Scientist: The target is an AsnC/Lrp transcription regulator ligand binding domain protein from unclassified Candidatus Bathyarchaeota: MDKALVLLTLEPTSERKVMDKLLTLKGVVEAHFLYGPYDAYVMIEAQTSSAIQELVIEKIRRIEGIGSTMTCFIAD

The starting binder is a nanobody: QLQLVESGGGLVQAGGSMRLSCAASGTISNYDMGWHRQAPGKQRELVAKIGRNFTYLDDSVKGRFTISRDNTKNTVYLQMNSLKVEDTAVYYCAASPLSDIDDDYWGQGTQVTVSS

The predicted pose of the binder on its target:
Amino acid sequence: MDKALVLLTLEPTSERKVMDKLLTLKGVVEAHFLYGPYDAYVMIEAQTSSAIQELVIEKIRRIEGIGSTMTCFIAD
Amino acid sequence: QLQLVESGGGLVQAGGSMRLSCAASGTISNYDMGWHRQAPGKQRELVAKIGRNFTYLDDSVKGRFTISRDNTKNTVYLQMNSLKVEDTAVYYCAASPLSDIDDDYWGQGTQVTVSS
């Protein structure tokens, strides 16, 4: 299993809706709001780094209310 | 092969409470466990999900339902309070493997009927 931290910016007033939607996705380990340049993070796992990229592009980025994402693959 | 068996369903009056149980045939600590429901003529919908580090509840049940798990008993619970007639459905337990290529496991379902 490969792991990644995905940092997200969120559109105003969409924060709870985005968080709820993230928690319905397969491969999500945890998610929390942040203070700072990003508004939230989500920790994800999948079989391969390709599968992580697909989860980000095809599922996470498709959620209405996300501004931008940055994916940090975990070097374990 | 993981097998799931739901129990605890039945008839209850509106405003009442009921607890559903889902007993697994094996270790569930590495699964996301969920409860889905299907009312007659409707699509099956996710009601609640419990992962390693989070819980999720659909907006229609927030504040009324609670999901919990006991990994030592390989059992997941759905506590349902303040039941409404619209909660009437067959409730299914599901186990989602962490692997994105493996299929989910499903129970046979338990009927919950809420009378006015």
């Amino acid at each position: 299993m490969d792991k990644a931290l995905v940092l997200l910016t969120l559109e105003p007033t969409s924060e709870r809706k985005v968080m709820d939607k993230l928690l319905t996705l397969k491969g999500v380990v945890e998610a929390h709001f942040l203070y700072g340049p990003y508004d939230a993070y989500v920790m994800i796992e999948a079989q391969t780094s390709s599968a992580i990229q697909e989860l980000v592009i095809e599922k996470i980025r498709r959620i209405e209310g996300i501004g931008s994402t940055m994916t940090c693959f975990i070097a374990d | 092969q993981l097998q799931l068996v739901e129990s605890g369903g039945g008839l209850v009056q509106a405003g009442g409470s009921m607890r559903l149980s889902c007993a697994a045939s094996g270790t569930i600590s590495n699964y996301d466990m969920g409860w889905h429901r299907q009312a007659p003529g409707k699509q099956r919908e996710l009601v609640a999900k419990i992962g390693r580090n989070f819980t999720y509840l659909d907006d229609s049940v927030k504040g009324r339902f609670t999901i919990s798990r006991d990994n030592t008993k390989n059992t997941v619970y759905l506590q349902m309070n303040s039941l409404k007639v619209e909660d009437t459905a067959v409730y299914y337990c599901a186990a989602s493997p962490l692997s994105d290529i493996d299929d989910d496991y499903w129970g046979q379902g338990t009927q919950v009927t809420v009378s006015s």

Where do they meet?

Colleague: Around the target's K26 loop, the neighboring L23, T24 and V29, and the stretch from E45 to Q47, numbering each chain sequentially rather than by an antibody scheme. Binder K49 hydrogen-bonds to target backbone, while binder R52 and D104 form salt bridges with target E45 and K26, respectively. The structures and binding effects here are all computed, not measured.

Scientist: What does D32->E/G51->Q do in CDR1 and CDR2?

Colleague: Predicted affinity increases. Binder D32 only grazes target V28, and G51 has no steady partner. The longer E32 rests against target K26 and hydrogen-bonds to the G27 backbone, while Q51 meets target V29 and hydrogen-bonds to E45. Extra reach plausibly helps, though the pose also shifts and binder K62 loses its salt bridge to target D20. Both replacements carry forward as the best design so far.

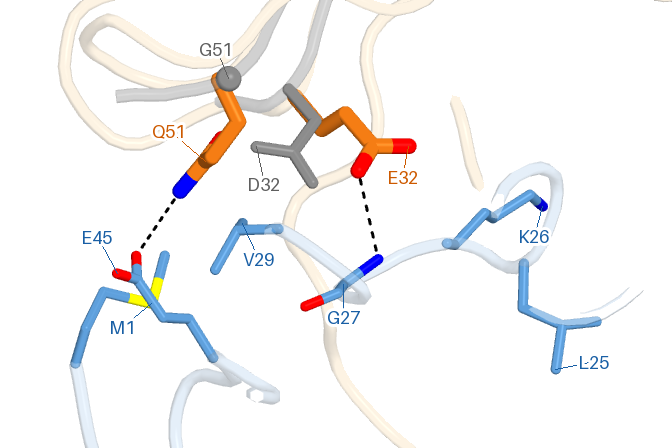
D32->E/G51->Q near target K26, G27, V29 and E45, with the old binder overlaid on the new pose, old side chains gray, new ones orange and target residues blue. In every panel, a dashed line is a polar contact in that particular model; the text goes by what most predictions agree on, which may be fewer bonds.

Scientist: What about adding I101->Y/D103->Y in CDR3?

Colleague: That variant is expected to be a much weaker binder. Neither original residue has a steady target contact, and the variant cannot be placed reliably, so contacts don't explain the loss.

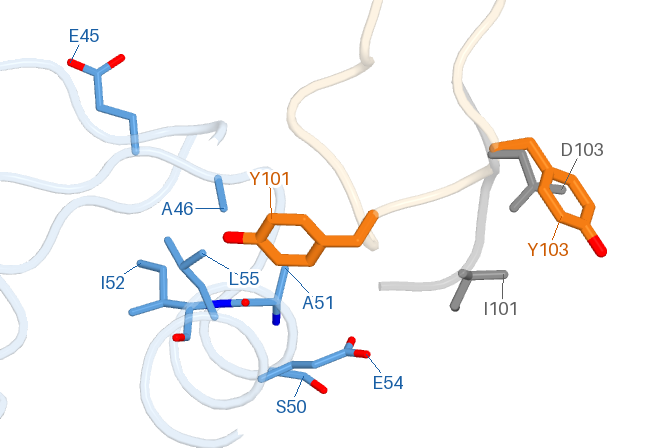
I101->Y/D103->Y overlaid on the earlier pose, near target A51, E54 and L55.

Scientist: And F54->Y/P97->S, in CDR2 and CDR3?

Colleague: Predicted affinity decreases. Y54 keeps phenylalanine's contact with target V29 and adds E45, but S97 loses proline's backbone hydrogen bond to target Q47. Removing the rigid proline may loosen the loop, though either replacement could be responsible.

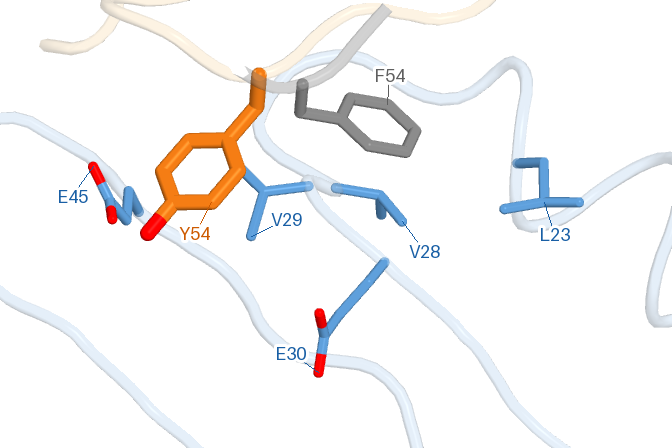
F54->Y beside target V29 and E45.

Scientist: How does N30->S/S96->G fare, in CDR1 and CDR3?

Colleague: It is expected to reduce affinity sharply. Binder N30 and S96 only brush target M1 and K26, respectively. With no dependable pose for the variant, the cause is unclear.

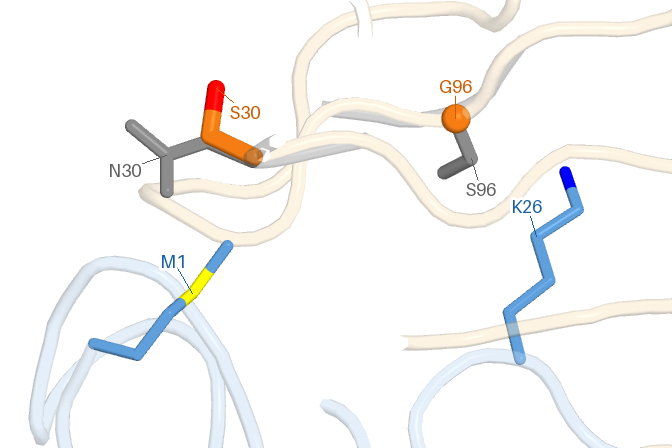
N30->S/S96->G overlaid on the earlier pose, with target M1 and K26.

Scientist: Suppose the replacements are Q51->P/D104->Y.

Colleague: Predicted affinity decreases greatly, and the binding geometry becomes uncertain. Proline cannot reproduce glutamine's hydrogen bond to target E45, and neutral tyrosine cannot keep CDR3's salt bridge to target K26. Either loss could matter.

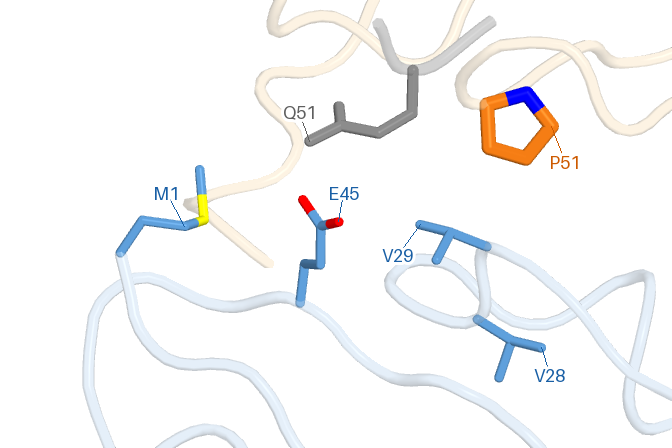
Q51->P near target V29 and E45.

Scientist: What happens with E32->R/L98->T?

Colleague: A much weaker binder is expected, with no trustworthy pose. Arginine would bring positive charge to where E32 touches target K26. In CDR3, L98 nestles against target M1, K26, G27 and A46, with a backbone-to-backbone hydrogen bond to Q47. Smaller, polar threonine may fill that space poorly.

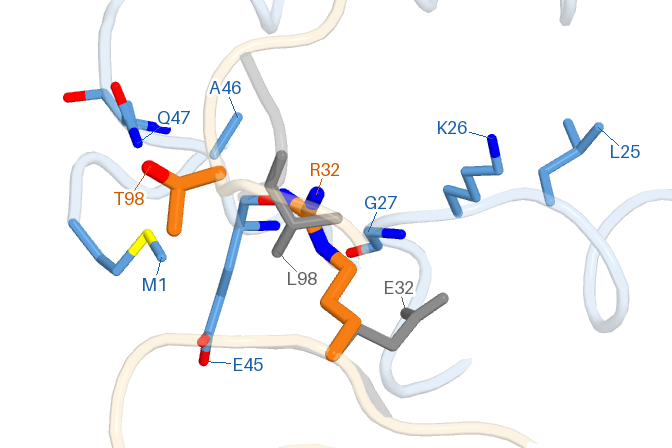
E32->R/L98->T overlaid on the earlier pose, near target M1, K26, G27 and Q47.

Scientist: And R52->Y/Y56->I, both in CDR2?

Colleague: The pair is expected to reduce affinity greatly. Tyrosine gives up R52's salt bridge to target E45, and isoleucine lacks the broad ring that Y56 lays on target L23 and T24. These are only possible causes, since the new arrangement is unresolved.

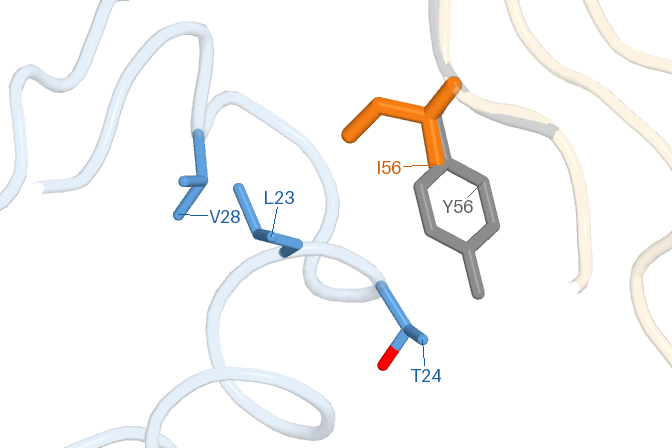
Y56->I overlaid on the earlier pose, beside target L23 and T24.

Scientist: What if F54->Y/L98->T are paired?

Colleague: Predicted affinity decreases steeply, and no reliable pose emerges. The replacements alter the side chains touching target V29 and the patch around M1. Because Y54 retains a pose alongside S97, suspicion falls more on T98.

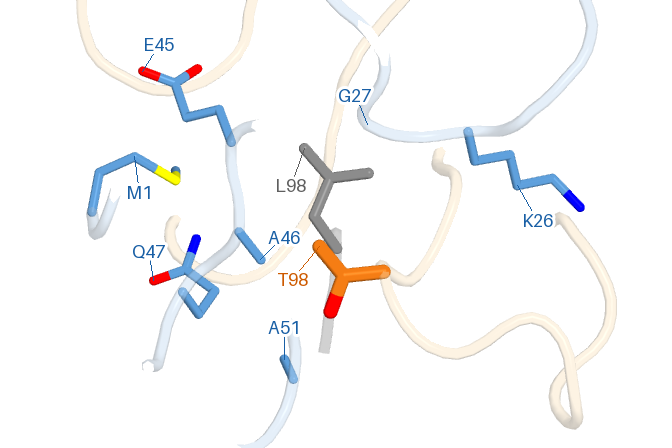
L98->T among target M1, K26, G27, A46 and Q47.

Scientist: And R52->F/L98->T?

Colleague: This too is expected to be a far weaker binder, without a clear placement. Phenylalanine cannot form arginine's salt bridge to target E45. The repeated losses with T98 suggest that leucine matters, although none isolates it.

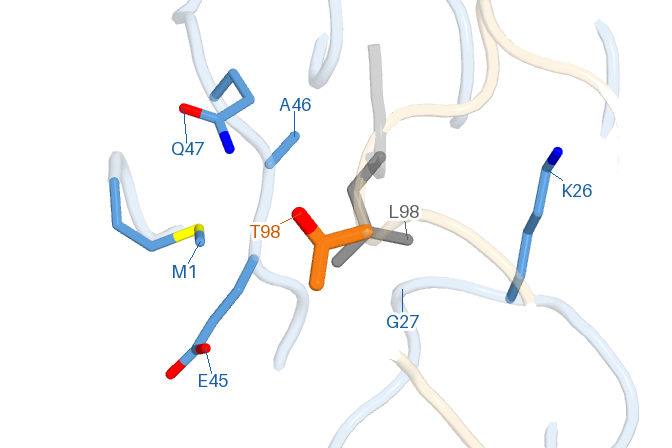
L98->T near target M1, A46 and Q47.

Scientist: How about S96->G/D103->Y?

Colleague: Together they are expected to enhance affinity. G96, like serine, only skims target K26, but Y103 leans against that lysine where aspartate has no steady contact. An aromatic ring suits lysine's long side chain, and glycine may let the loop adjust. The pose shifts: binder P97 gains a backbone hydrogen bond to target K26, while Q51 and R52 lose their bonds to target E45.

This becomes the best design so far. Both replacements also appear in earlier losing variants, so either their partners there are harmful or these two need each other.

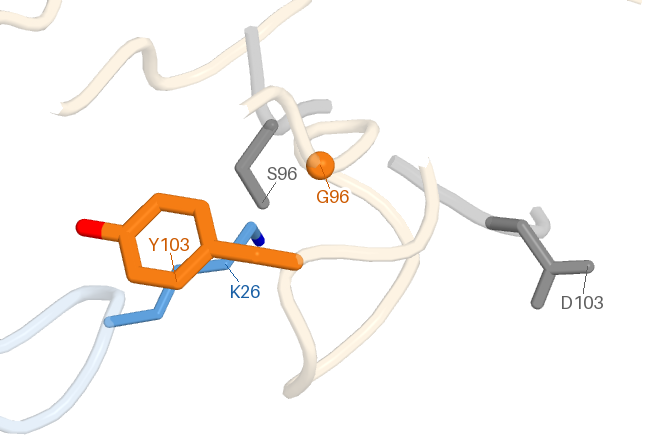
S96->G/D103->Y around target K26.

Scientist: From there, what does F54->M/S99->F do?

Colleague: Predicted affinity decreases sharply. Binder F54 covers target V28 and V29, whereas methionine reaches only V29. In CDR3, F99 touches target Q47 just as serine does. Losing the flat ring at 54 or adding bulk at 99 may hurt, but the contacts change little for so large an effect.

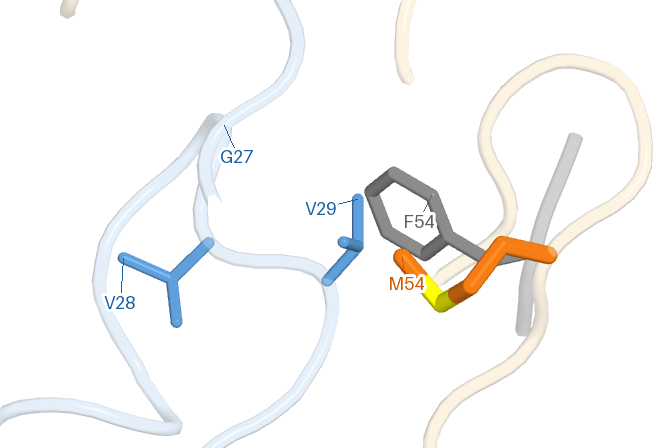
F54->M beside target G27, V28 and V29.

Scientist: And R52->D/D100->A?

Colleague: That variant is expected to be a stronger binder. D52 gives up arginine's contact with target M1. In CDR3, A100 keeps the backbone hydrogen bond to target K26 while removing a negative charge near target E54. Relief of repulsion is a plausible reason, though the replacements aren't separated. Both join the best design so far.

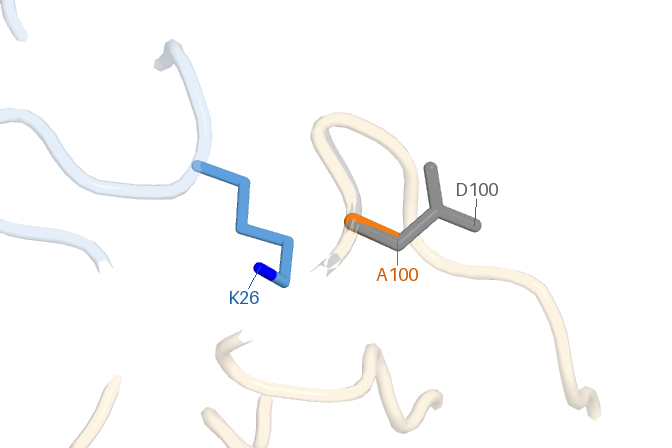
D100->A beside target K26.

Scientist: What comes of K49->W/Y56->I in CDR2?

Colleague: There is a large decrease in predicted affinity, with no convincing pose. K49 donates hydrogen bonds to the backbone of target L23, L25 and V28, an arrangement bulky tryptophan is unlikely to match. Isoleucine also removes the Y56 ring from target L23.

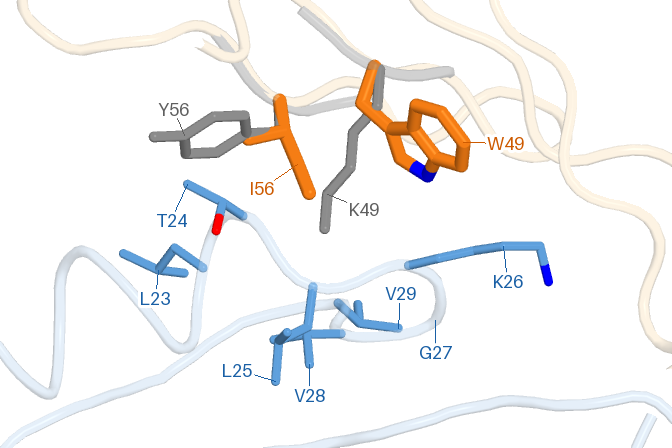
K49->W/Y56->I overlaid on the earlier pose, near target L23, L25 and V28.

Scientist: How does L98->V/Y103->E compare?

Colleague: It is expected to be a much weaker binder, and its placement is uncertain. Valine may be too short to reach target M1 as leucine does. Glutamate removes the ring lying against target K26, and its complementary charge evidently doesn't rescue this pair.

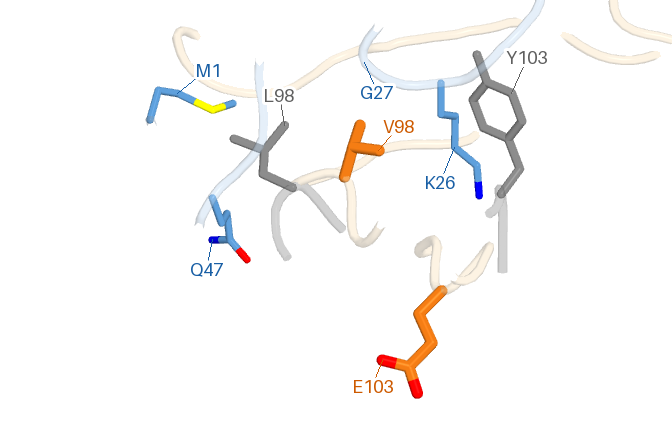
L98->V/Y103->E with target M1, K26 and Q47.

Scientist: What about F54->W/S99->L?

Colleague: These are expected to reduce affinity greatly. Tryptophan keeps phenylalanine's contact with target V29 but loses G27, while L99 touches target Q47 as serine does. A larger hydrophobic residue at 99 again accompanies a loss, but position 54 changes both times, so the cause stays open.

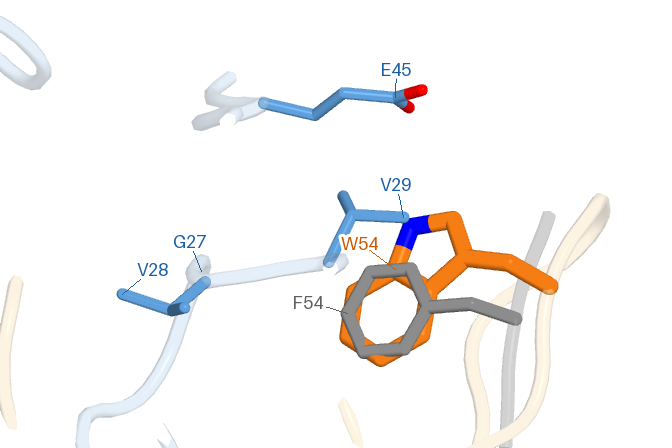
F54->W near target G27 and V29.

Scientist: And F54->Y/I101->V?

Colleague: Predicted affinity is essentially unchanged. Y54 preserves the contacts with target G27 and V29, and V101 sits against target E54, L55 and K59, as isoleucine now does. These conservative replacements seem tolerated, but neither is carried forward.

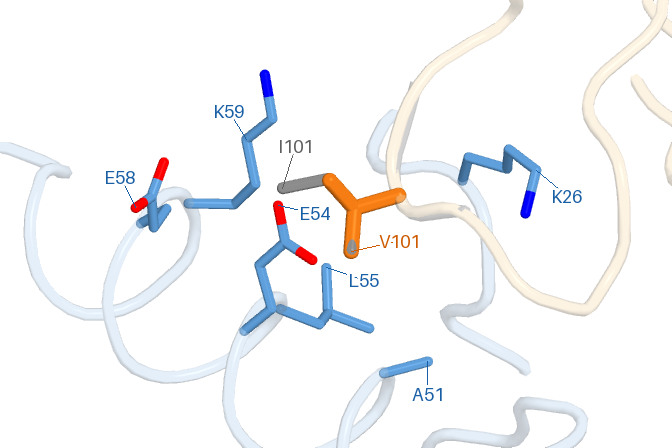
I101->V beside target E54, L55 and K59.

Scientist: What does L98->W/A100->E give?

Colleague: A far weaker binder is expected. W98 still touches target M1 and bonds to the Q47 backbone, and E100 retains the backbone hydrogen bond to target K26, so lost contacts don't explain it. Tryptophan's bulk or renewed negative charge toward target E54 might.

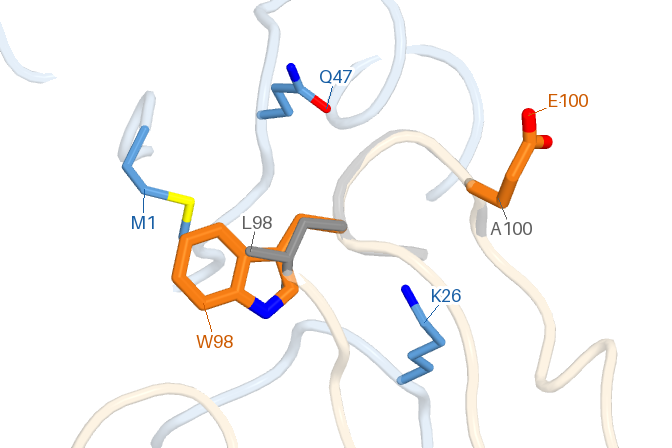
L98->W/A100->E near target M1, K26 and Q47.

Scientist: Which design comes out best overall?

Colleague: The one carrying D32->E/G51->Q/R52->D/S96->G/D100->A/D103->Y. It is expected to be a much stronger binder than the start, with moderate confidence in its modeled interface. Its sequence is: QLQLVESGGGLVQAGGSMRLSCAASGTISNYEMGWHRQAPGKQRELVAKIQDNFTYLDDSVKGRFTISRDNTKNTVYLQMNSLKVEDTAVYYCAAGPLSAIDYDYWGQGTQVTVSS

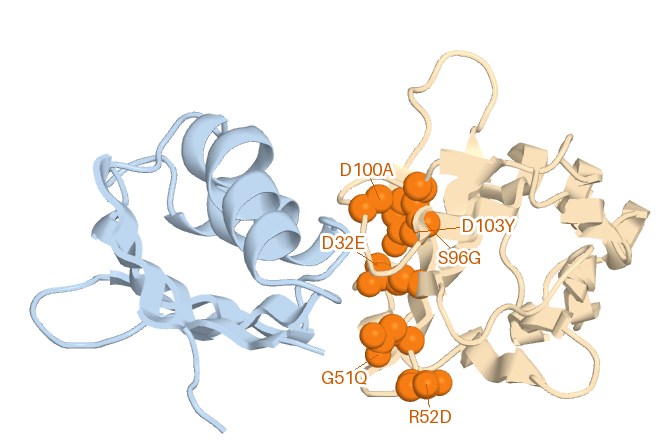
The final complex, with the target pale blue, the binder pale orange and side chains that differ from the start as orange spheres.

Scientist: So what does this target want from a binder?

Colleague: The predictions favor surrounding target K26, with glutamate at binder position 32, an aromatic ring at 103, and backbone hydrogen bonds from P97 and a small, neutral residue at 100. They favor lysine at 49 to bond with target backbone, and leucine at 98 against target M1, its backbone paired with target Q47. Around these sit phenylalanine or tyrosine at 54 over target V29, tyrosine at 56 on target L23, isoleucine or valine at 101 against the target helix, and binder D102 paired with target K59.

They disfavor variants that resize L98, replace K49 or Y56, or put positive charge at 32, bulk at 99 or an acid at 100. Since the replacements all come in pairs, each single-position preference remains an inference.